Scientist: A phenylalanine sits on a strand of this target, in a site rich in acidic side chains. The protein is a DUF1797 domain-containing protein from Lactobacillaceae, and the binder is a nanobody.

Target: MTKSKLMGILNRLIAMLEDESGVEQNRRFEKDGNVACQVTLSQDKETWQLEEYQNNETFSFDDVDLVAIEVYDLLFDN

Starting nanobody: EVQLVESGGGLVQPGGSLRLSCAASGFTRPLRGISWVRQAPGKGLEWIGRILNRGLIDYNPSLESLVTISRDNSKNTLYLQMNSLRAEDTATYYCARIDYISRNYYLSGLAYWGQGTTVTVSS

Computed backbone of the complex, before any changes:
Amino acid sequence: MTKSKLMGILNRLIAMLEDESGVEQNRRFEKDGNVACQVTLSQDKETWQLEEYQNNETFSFDDVDLVAIEVYDLLFDN
Amino acid sequence: EVQLVESGGGLVQPGGSLRLSCAASGFTRPLRGISWVRQAPGKGLEWIGRILNRGLIDYNPSLESLVTISRDNSKNTLYLQMNSLRAEDTATYYCARIDYISRNYYLSGLAYWGQGTTVTVSS
Repeated sequence: MTKSKLMGILNRLIAMLEDESGVEQNRRFEKDGNVACQVTLSQDKETWQLEEYQNNETFSFDDVDLVAIEVYDLLFDN
Repeated sequence: EVQLVESGGGLVQPGGSLRLSCAASGFTRPLRGISWVRQAPGKGLEWIGRILNRGLIDYNPSLESLVTISRDNSKNTLYLQMNSLRAEDTATYYCARIDYISRNYYLSGLAYWGQGTTVTVSS
């Protein structure tokens, strides 16, 4: 049972923040079997980068909520 | 070549209204992540508002009652409607793309600035 699509995205992004390995974290999000975007969290955990594969654009954010909204739109609100 | 061009400025009387346009060219996608900013003569930059992906709009709280941002994707154009204009609204108005989207810093990470369009509010 899927509780919330946005919560699922947030859980994956929060796992990046909670990772203590010291390694730059990234997550790929797929739509219809293809990578729609990749989210990277900087090593210092202050900057999020979103690479949108369909339009070949990259944006930076300082807020996980703003990233989650953009990922949701890319996956579910075409 | 990515380019933003502002237009619609001019002389308007106090209490009047004016709609500014920000036309985009060279972008591979519909307008997204654009801020309106103004600079009064001899003053620093003042953030007016922004439109993010999917039409989410944030306004400077001090200007929210005076302005409305809207978008026409078919024309790749963003609009700034300004109402009840006063002399202090005299400024050059710019639009710029947001490459760094911050919850706290609205003037950071702006790129591809237009040349601006001048609004003069005077009797």

Colleague: The structures and binding effects here all come from computation, not measurement. Numbering runs sequentially along each chain, with no antibody scheme. Every mutation is made in the template, meaning the best nanobody so far.

Scientist: Take Arg29→Lys in CDR1. The starting design has no reliable placement on the target, so the arginine's contacts are unknown. Is this mutant a stronger binder?

Colleague: No, it's predicted to bind about as well, and the template stays. Lys29 rests against target Asn55. Keeping the positive charge may be why little changes.

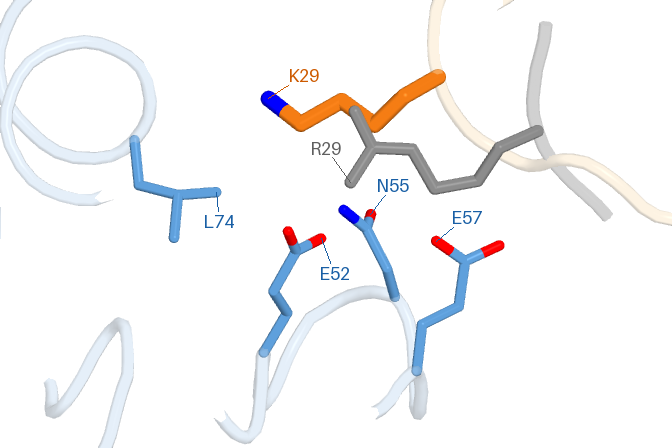
Arg29→Lys, with the old side chain gray, the new one orange, and target Glu52, Asn55, Glu57 and Leu74 blue. In every panel, a dashed line is a polar contact in that particular model; the text counts only contacts that most of the models share.

Scientist: The contacts of Ser102 in CDR3 are equally uncertain. True or false: Ser102→Gly changes binding very little.

Colleague: False; predicted binding deteriorates. This mutant can't be placed reliably either, so contacts offer no explanation.

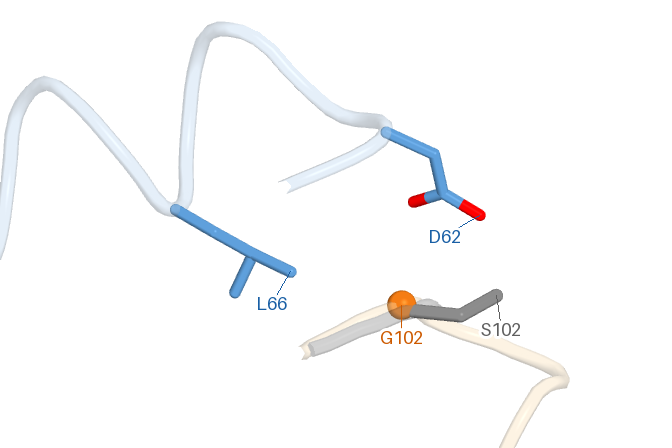
Ser102→Gly beside target Asp62 and Leu66.

Scientist: Gly33 in CDR1 also has no known partners. Does Gly33→Leu retain, exceed or fall short of the template's binding?

Colleague: It exceeds it by far in the predictions and becomes the template. The nanobody now has a well-defined placement, with Leu33 against target Phe59. A hydrophobic side chain probably covers ring surface that glycine cannot reach.

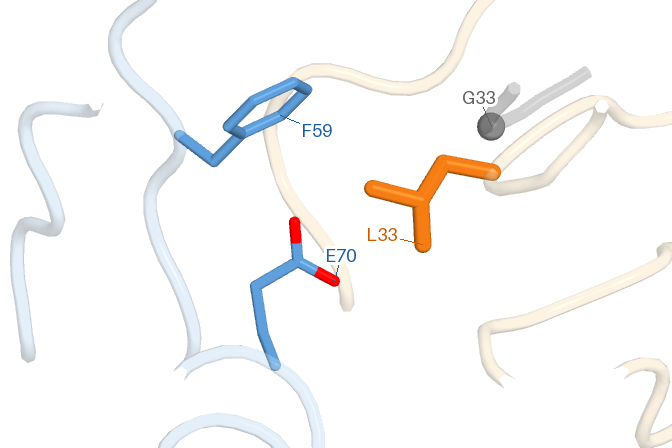
Gly33→Leu with target Phe59 and Glu70.

Scientist: Ile101 in CDR3 lies against target Phe59 and Phe61, and its backbone hydrogen-bonds to those of target Ser60 and Asp62. Tell me plainly whether Ile101→His helps or harms.

Colleague: It harms predicted binding severely, leaving no dependable arrangement of the complex. A polar imidazole seems a poor substitute for an aliphatic side chain against those rings.

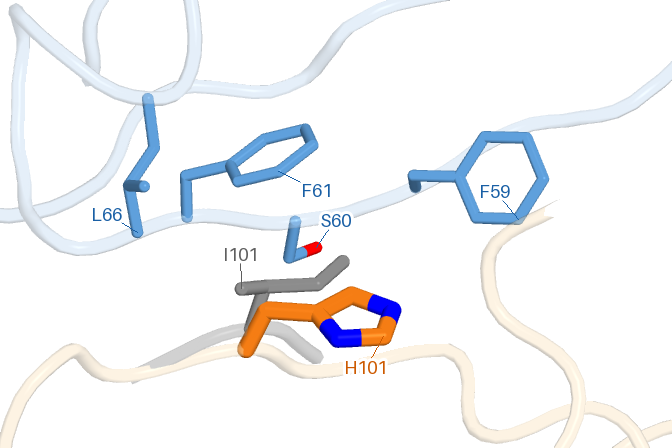
Ile101→His with target Phe59, Ser60, Phe61 and Leu66.

Scientist: Leu33→Val shortens the binder side chain that meets target Phe59. Does that make a stronger binder?

Colleague: No, it's predicted to be weaker. Val33 still touches Phe59, but binder Arg29 trades its salt bridges to target Glu52, Glu70 and Asp73 for contact with Asn55, while binder Arg32 picks up target Glu57 and Phe59. Leucine's reach may position the whole loop better.

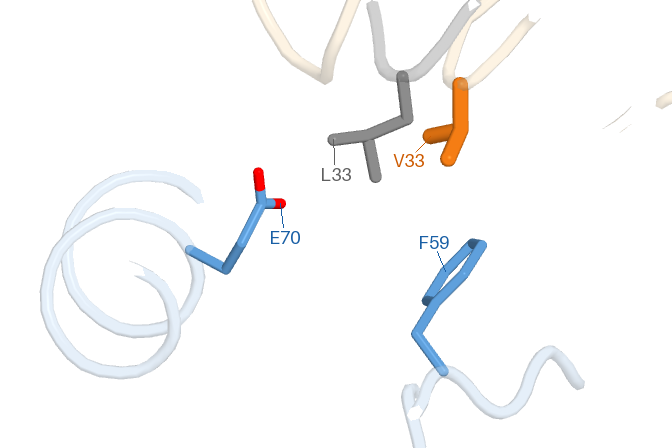
Leu33→Val with target Phe59 and Glu70.

Scientist: Tyr100 in CDR3 leans on target Ser60. True or false: Tyr100→Phe makes little difference.

Colleague: True, as modelled, so tyrosine stays. Phe100 touches target Ser60, Phe61 and Asp62, while binder Arg54 loses its salt bridge to target Asp77. The changes may offset each other.

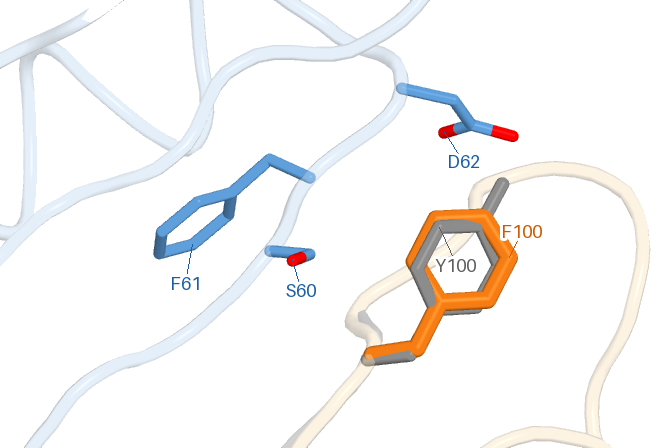
Tyr100→Phe alongside target Ser60, Phe61 and Asp62.

Scientist: Arg103 in CDR3 touches and salt-bridges target Asp63, and its backbone hydrogen-bonds to target Asp62. Does Arg103→Ser match, beat or trail the template?

Colleague: It matches it in predicted binding and isn't adopted. Ser103 keeps the backbone bond and hydrogen-bonds to Asp63, and binder Asn104 gains a bond to Asp62. These plausibly compensate for the salt bridge.

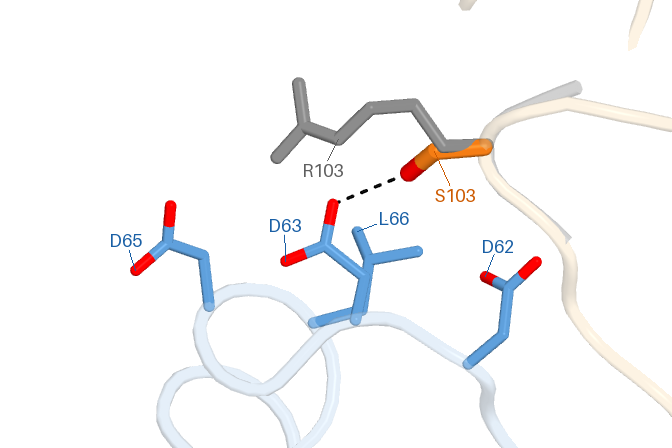
Arg103→Ser with target Asp62, Asp63, Asp65 and Leu66.

Scientist: In this template, binder Ser102 hydrogen-bonds to target Asp62. Does Ser102→Val help or harm?

Colleague: It does great harm to computed binding, and the nanobody's placement becomes uncertain. Valine probably puts nonpolar bulk beside a carboxylate that prefers a hydroxyl.

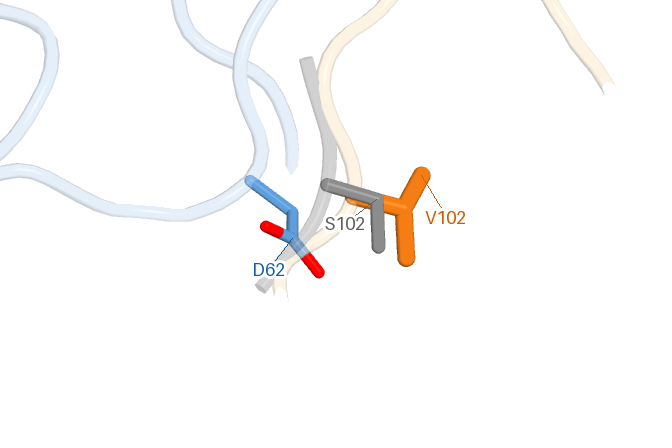
Ser102→Val beside target Asp62.

Scientist: Ser102→Thr keeps a hydroxyl where serine bonds to target Asp62. Is this mutant stronger than the template?

Colleague: No, it's expected to be weaker. Thr102 touches Asp62 without the hydrogen bond. Its extra methyl may keep the hydroxyl from lining up.

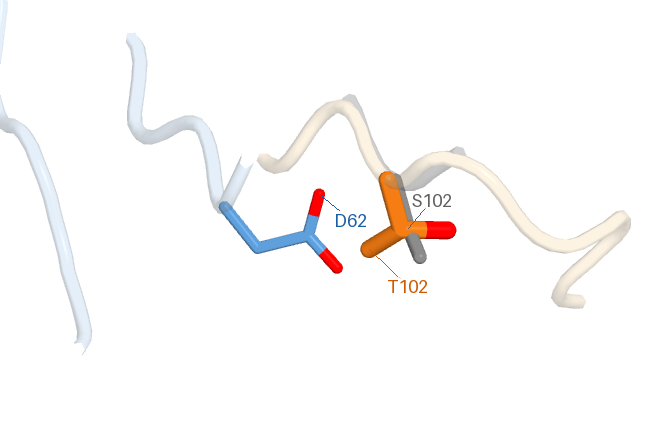
Ser102→Thr beside target Asp62.

Scientist: Leu52 in CDR2 only grazes target Leu66. True or false: Leu52→Val leaves binding much as it is.

Colleague: True, by prediction, and leucine stays. Val52 makes no lasting contact, and binder Asn53 loses a hydrogen bond to target Glu70. Apparently neither loss costs much.

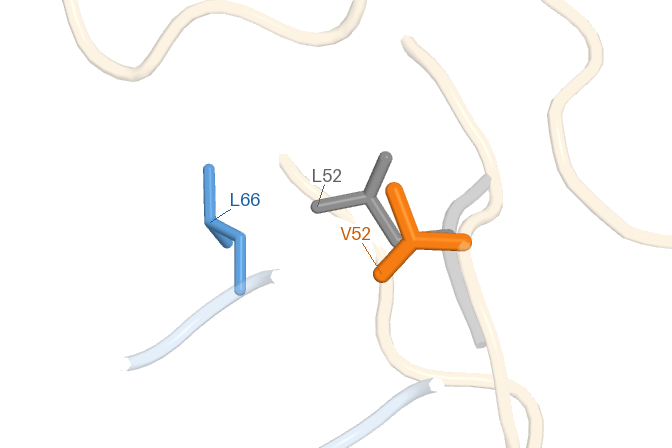
Leu52→Val near target Leu66.

Scientist: Leu52→Lys puts a charge at that same glancing contact. Does it retain, exceed or fall short of the template's binding?

Colleague: It falls far short in the predictions, with no trustworthy placement. Since valine is tolerated, the likely trouble is a long, charged side chain in nonpolar surroundings.

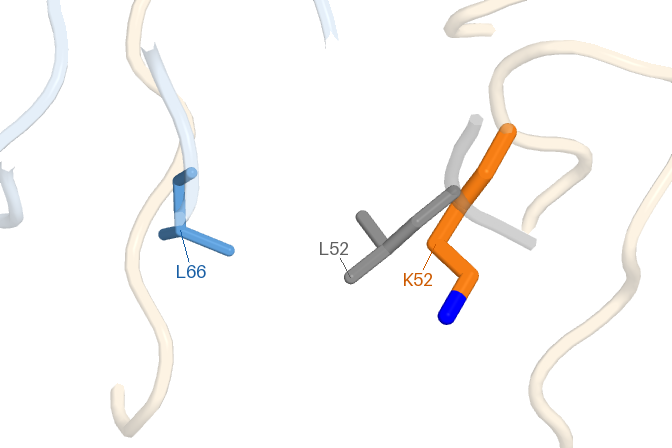
Leu52→Lys near target Leu66.

Scientist: Binder Arg29 forms salt bridges with target Glu52, Glu70 and Asp73 and lies against Leu74. Plainly, does Arg29→Asn help or harm?

Colleague: It harms modelled binding. Asn29 has no persistent partner, although binder Arg32 gains a salt bridge to target Glu57. This acidic cluster seems to favor a long, positive side chain, which fits lysine being tolerated in the starting design.

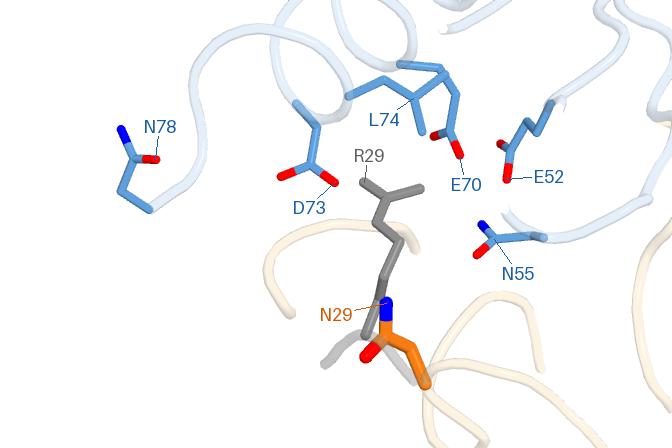
Arg29→Asn with target Glu52, Glu70, Asp73 and Leu74.

Scientist: Arg97 in CDR3 pairs with target Glu57 and touches Phe59. Is the Arg97→His mutant a stronger binder?

Colleague: No, the prediction is weaker binding. His97 keeps the Phe59 contact but loses the salt bridge, probably because it is shorter and mostly neutral. A new contact between binder Arg54 and target Tyr72 doesn't make up for it.

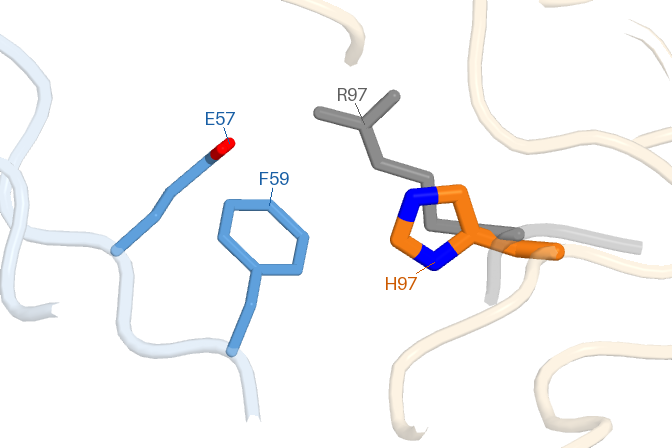
Arg97→His with target Glu57 and Phe59.

Scientist: Arg32 in CDR1 salt-bridges target Glu52 and Glu70. True or false: Arg32→Tyr hardly affects binding.

Colleague: False; computed binding declines. Tyr32 finds no stable contact, though binder Thr28 now meets target Asn55. An uncharged ring presumably can't replace arginine between carboxylates.

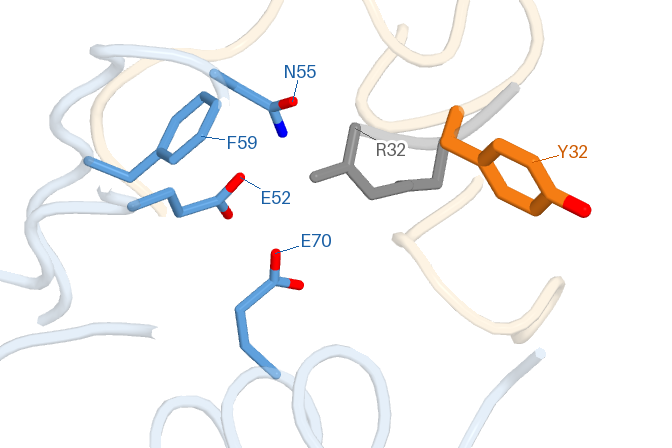
Arg32→Tyr with target Glu52, Asn55, Phe59 and Glu70.

Scientist: Ser102→Asn swaps the hydroxyl that bonds to target Asp62 for an amide. Does it equal, surpass or fall below the template?

Colleague: It falls far below in predicted binding, and no clear placement emerges. Polarity alone seems insufficient. With glycine, valine and threonine also losing, the position probably needs both a hydroxyl and small size.

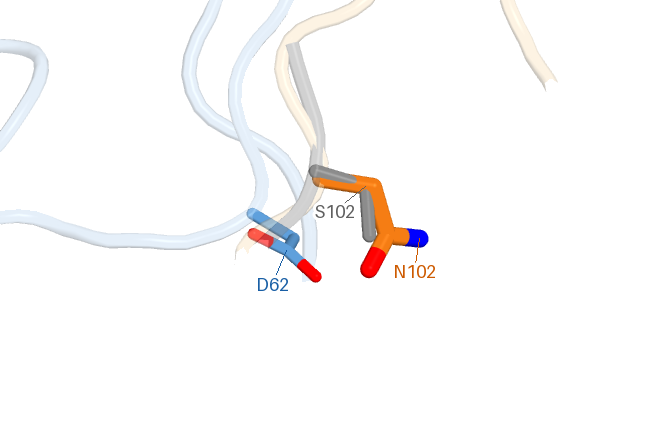
Ser102→Asn beside target Asp62.

Scientist: Asn53 in CDR2 sits against Ile69, Glu70 and Asp73 on the target helix, hydrogen-bonding to Glu70. Does Asn53→Phe help or harm?

Colleague: Neither, really, in the predictions, so asparagine stays. Phe53 contacts target Phe61, Leu66, Ile69 and Glu70. Hydrophobic contact may roughly repay the lost hydrogen bond.

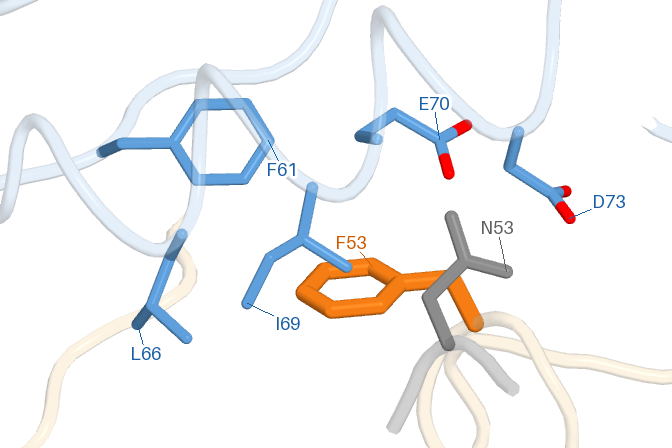
Asn53→Phe with target Phe61, Leu66, Ile69, Glu70 and Asp73.

Scientist: Asp99 in CDR3 hydrogen-bonds to target Ser60, backbone to backbone. Is the Asp99→Lys mutant stronger?

Colleague: Yes, it's predicted to be stronger, and it becomes the template. Lys99 keeps that bond, salt-bridges target Glu57, hydrogen-bonds to the backbone of Thr58 and lies along Phe59. Binder Ile101 gains contact with target Leu66, while binder Asn53 loses its packing against target Glu70. Both lysine's charge and its length probably suit this acidic, aromatic strand.

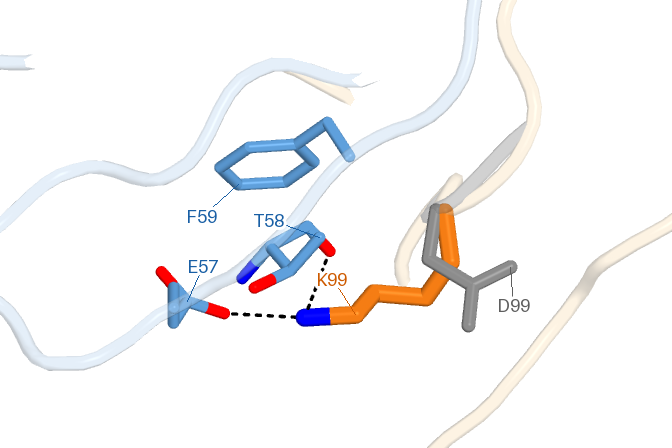
Asp99→Lys with target Glu57, Thr58 and Phe59.

Scientist: Tyr112 in CDR3 just brushes target Glu57. True or false: Tyr112→Arg changes binding very little.

Colleague: True, as computed, and the template is unchanged. Arg112 doesn't hold on to any target residue. Added positive charge seems of little use without a partner.

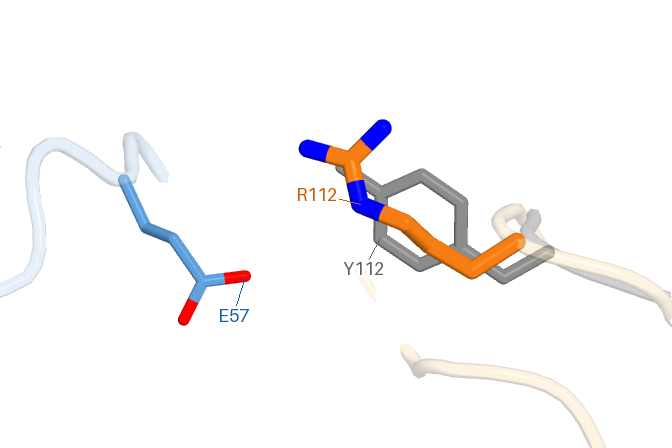
Tyr112→Arg near target Glu57.

Scientist: Leu56 in CDR2 has no consistent contact with the target. Does Leu56→Phe retain, exceed or fall short of the template's binding?

Colleague: It exceeds it in the predictions and is carried forward. Phe56 reaches target Ile69, suggesting that the larger ring closes a hydrophobic gap. Nearby contacts shift too. Binder Leu33 meets target Glu70, binder Tyr100 hydrogen-bonds to target Asp62, and binder Asn53 moves its packing from target Ile69 to Asp73. Binder Arg29 loses its salt bridge to target Glu70, and binder Arg54 its contact with target Asp73.

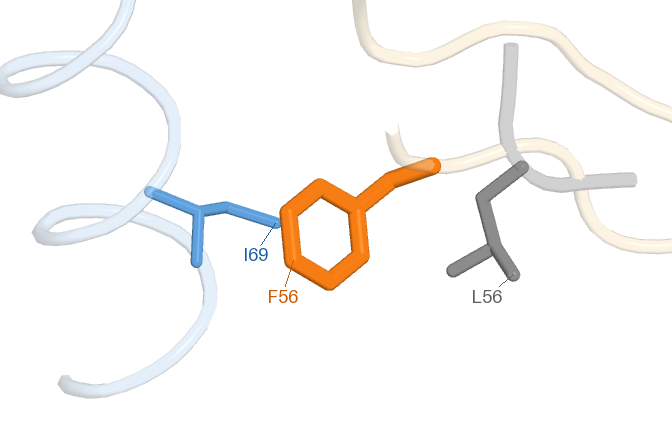
Leu56→Phe beside target Ile69.

Scientist: Which design is best overall?

Colleague: The one carrying Gly33→Leu, Asp99→Lys and Leu56→Phe. It is predicted to bind far better than the start, with a confidently modelled interface.

Final nanobody: EVQLVESGGGLVQPGGSLRLSCAASGFTRPLRLISWVRQAPGKGLEWIGRILNRGFIDYNPSLESLVTISRDNSKNTLYLQMNSLRAEDTATYYCARIKYISRNYYLSGLAYWGQGTTVTVSS

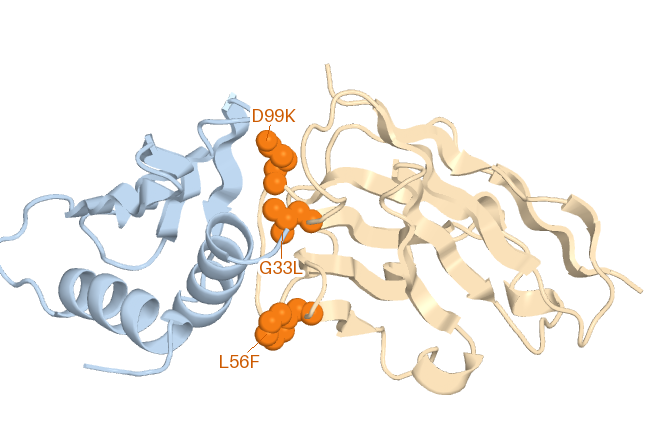
The final complex, with the target pale blue, the binder pale orange, and the side chains of binder Leu33, Phe56 and Lys99 as orange spheres.

Scientist: So what does this target want from a binder?

Colleague: The predictions favor a hydrophobic center ringed by positive charge. Binder Leu33 and Ile101 cover target Phe59, with Ile101 extending to target Phe61 and Leu66, and an aromatic ring at binder position 56 reaches target Ile69. CDR3 pairs its backbone with target Ser60 and Asp62, while the small hydroxyl side chain of binder Ser102 bonds to Asp62.

Around that center they favor long, basic side chains: binder Arg29 and Arg32 at target Glu52, Arg32 also at target Glu70, and binder Arg97 and Lys99 at target Glu57. Binder Arg54 and Arg103 add salt bridges to acidic target loops, though serine does about as well at 103. Binder positions 53, 100 and 112 also tolerate the replacements tried.

The predictions argue against shortening binder Leu33, putting a polar ring at 101, replacing Ser102, introducing lysine at 52, or giving up the positive charge at 29, 32 or 97.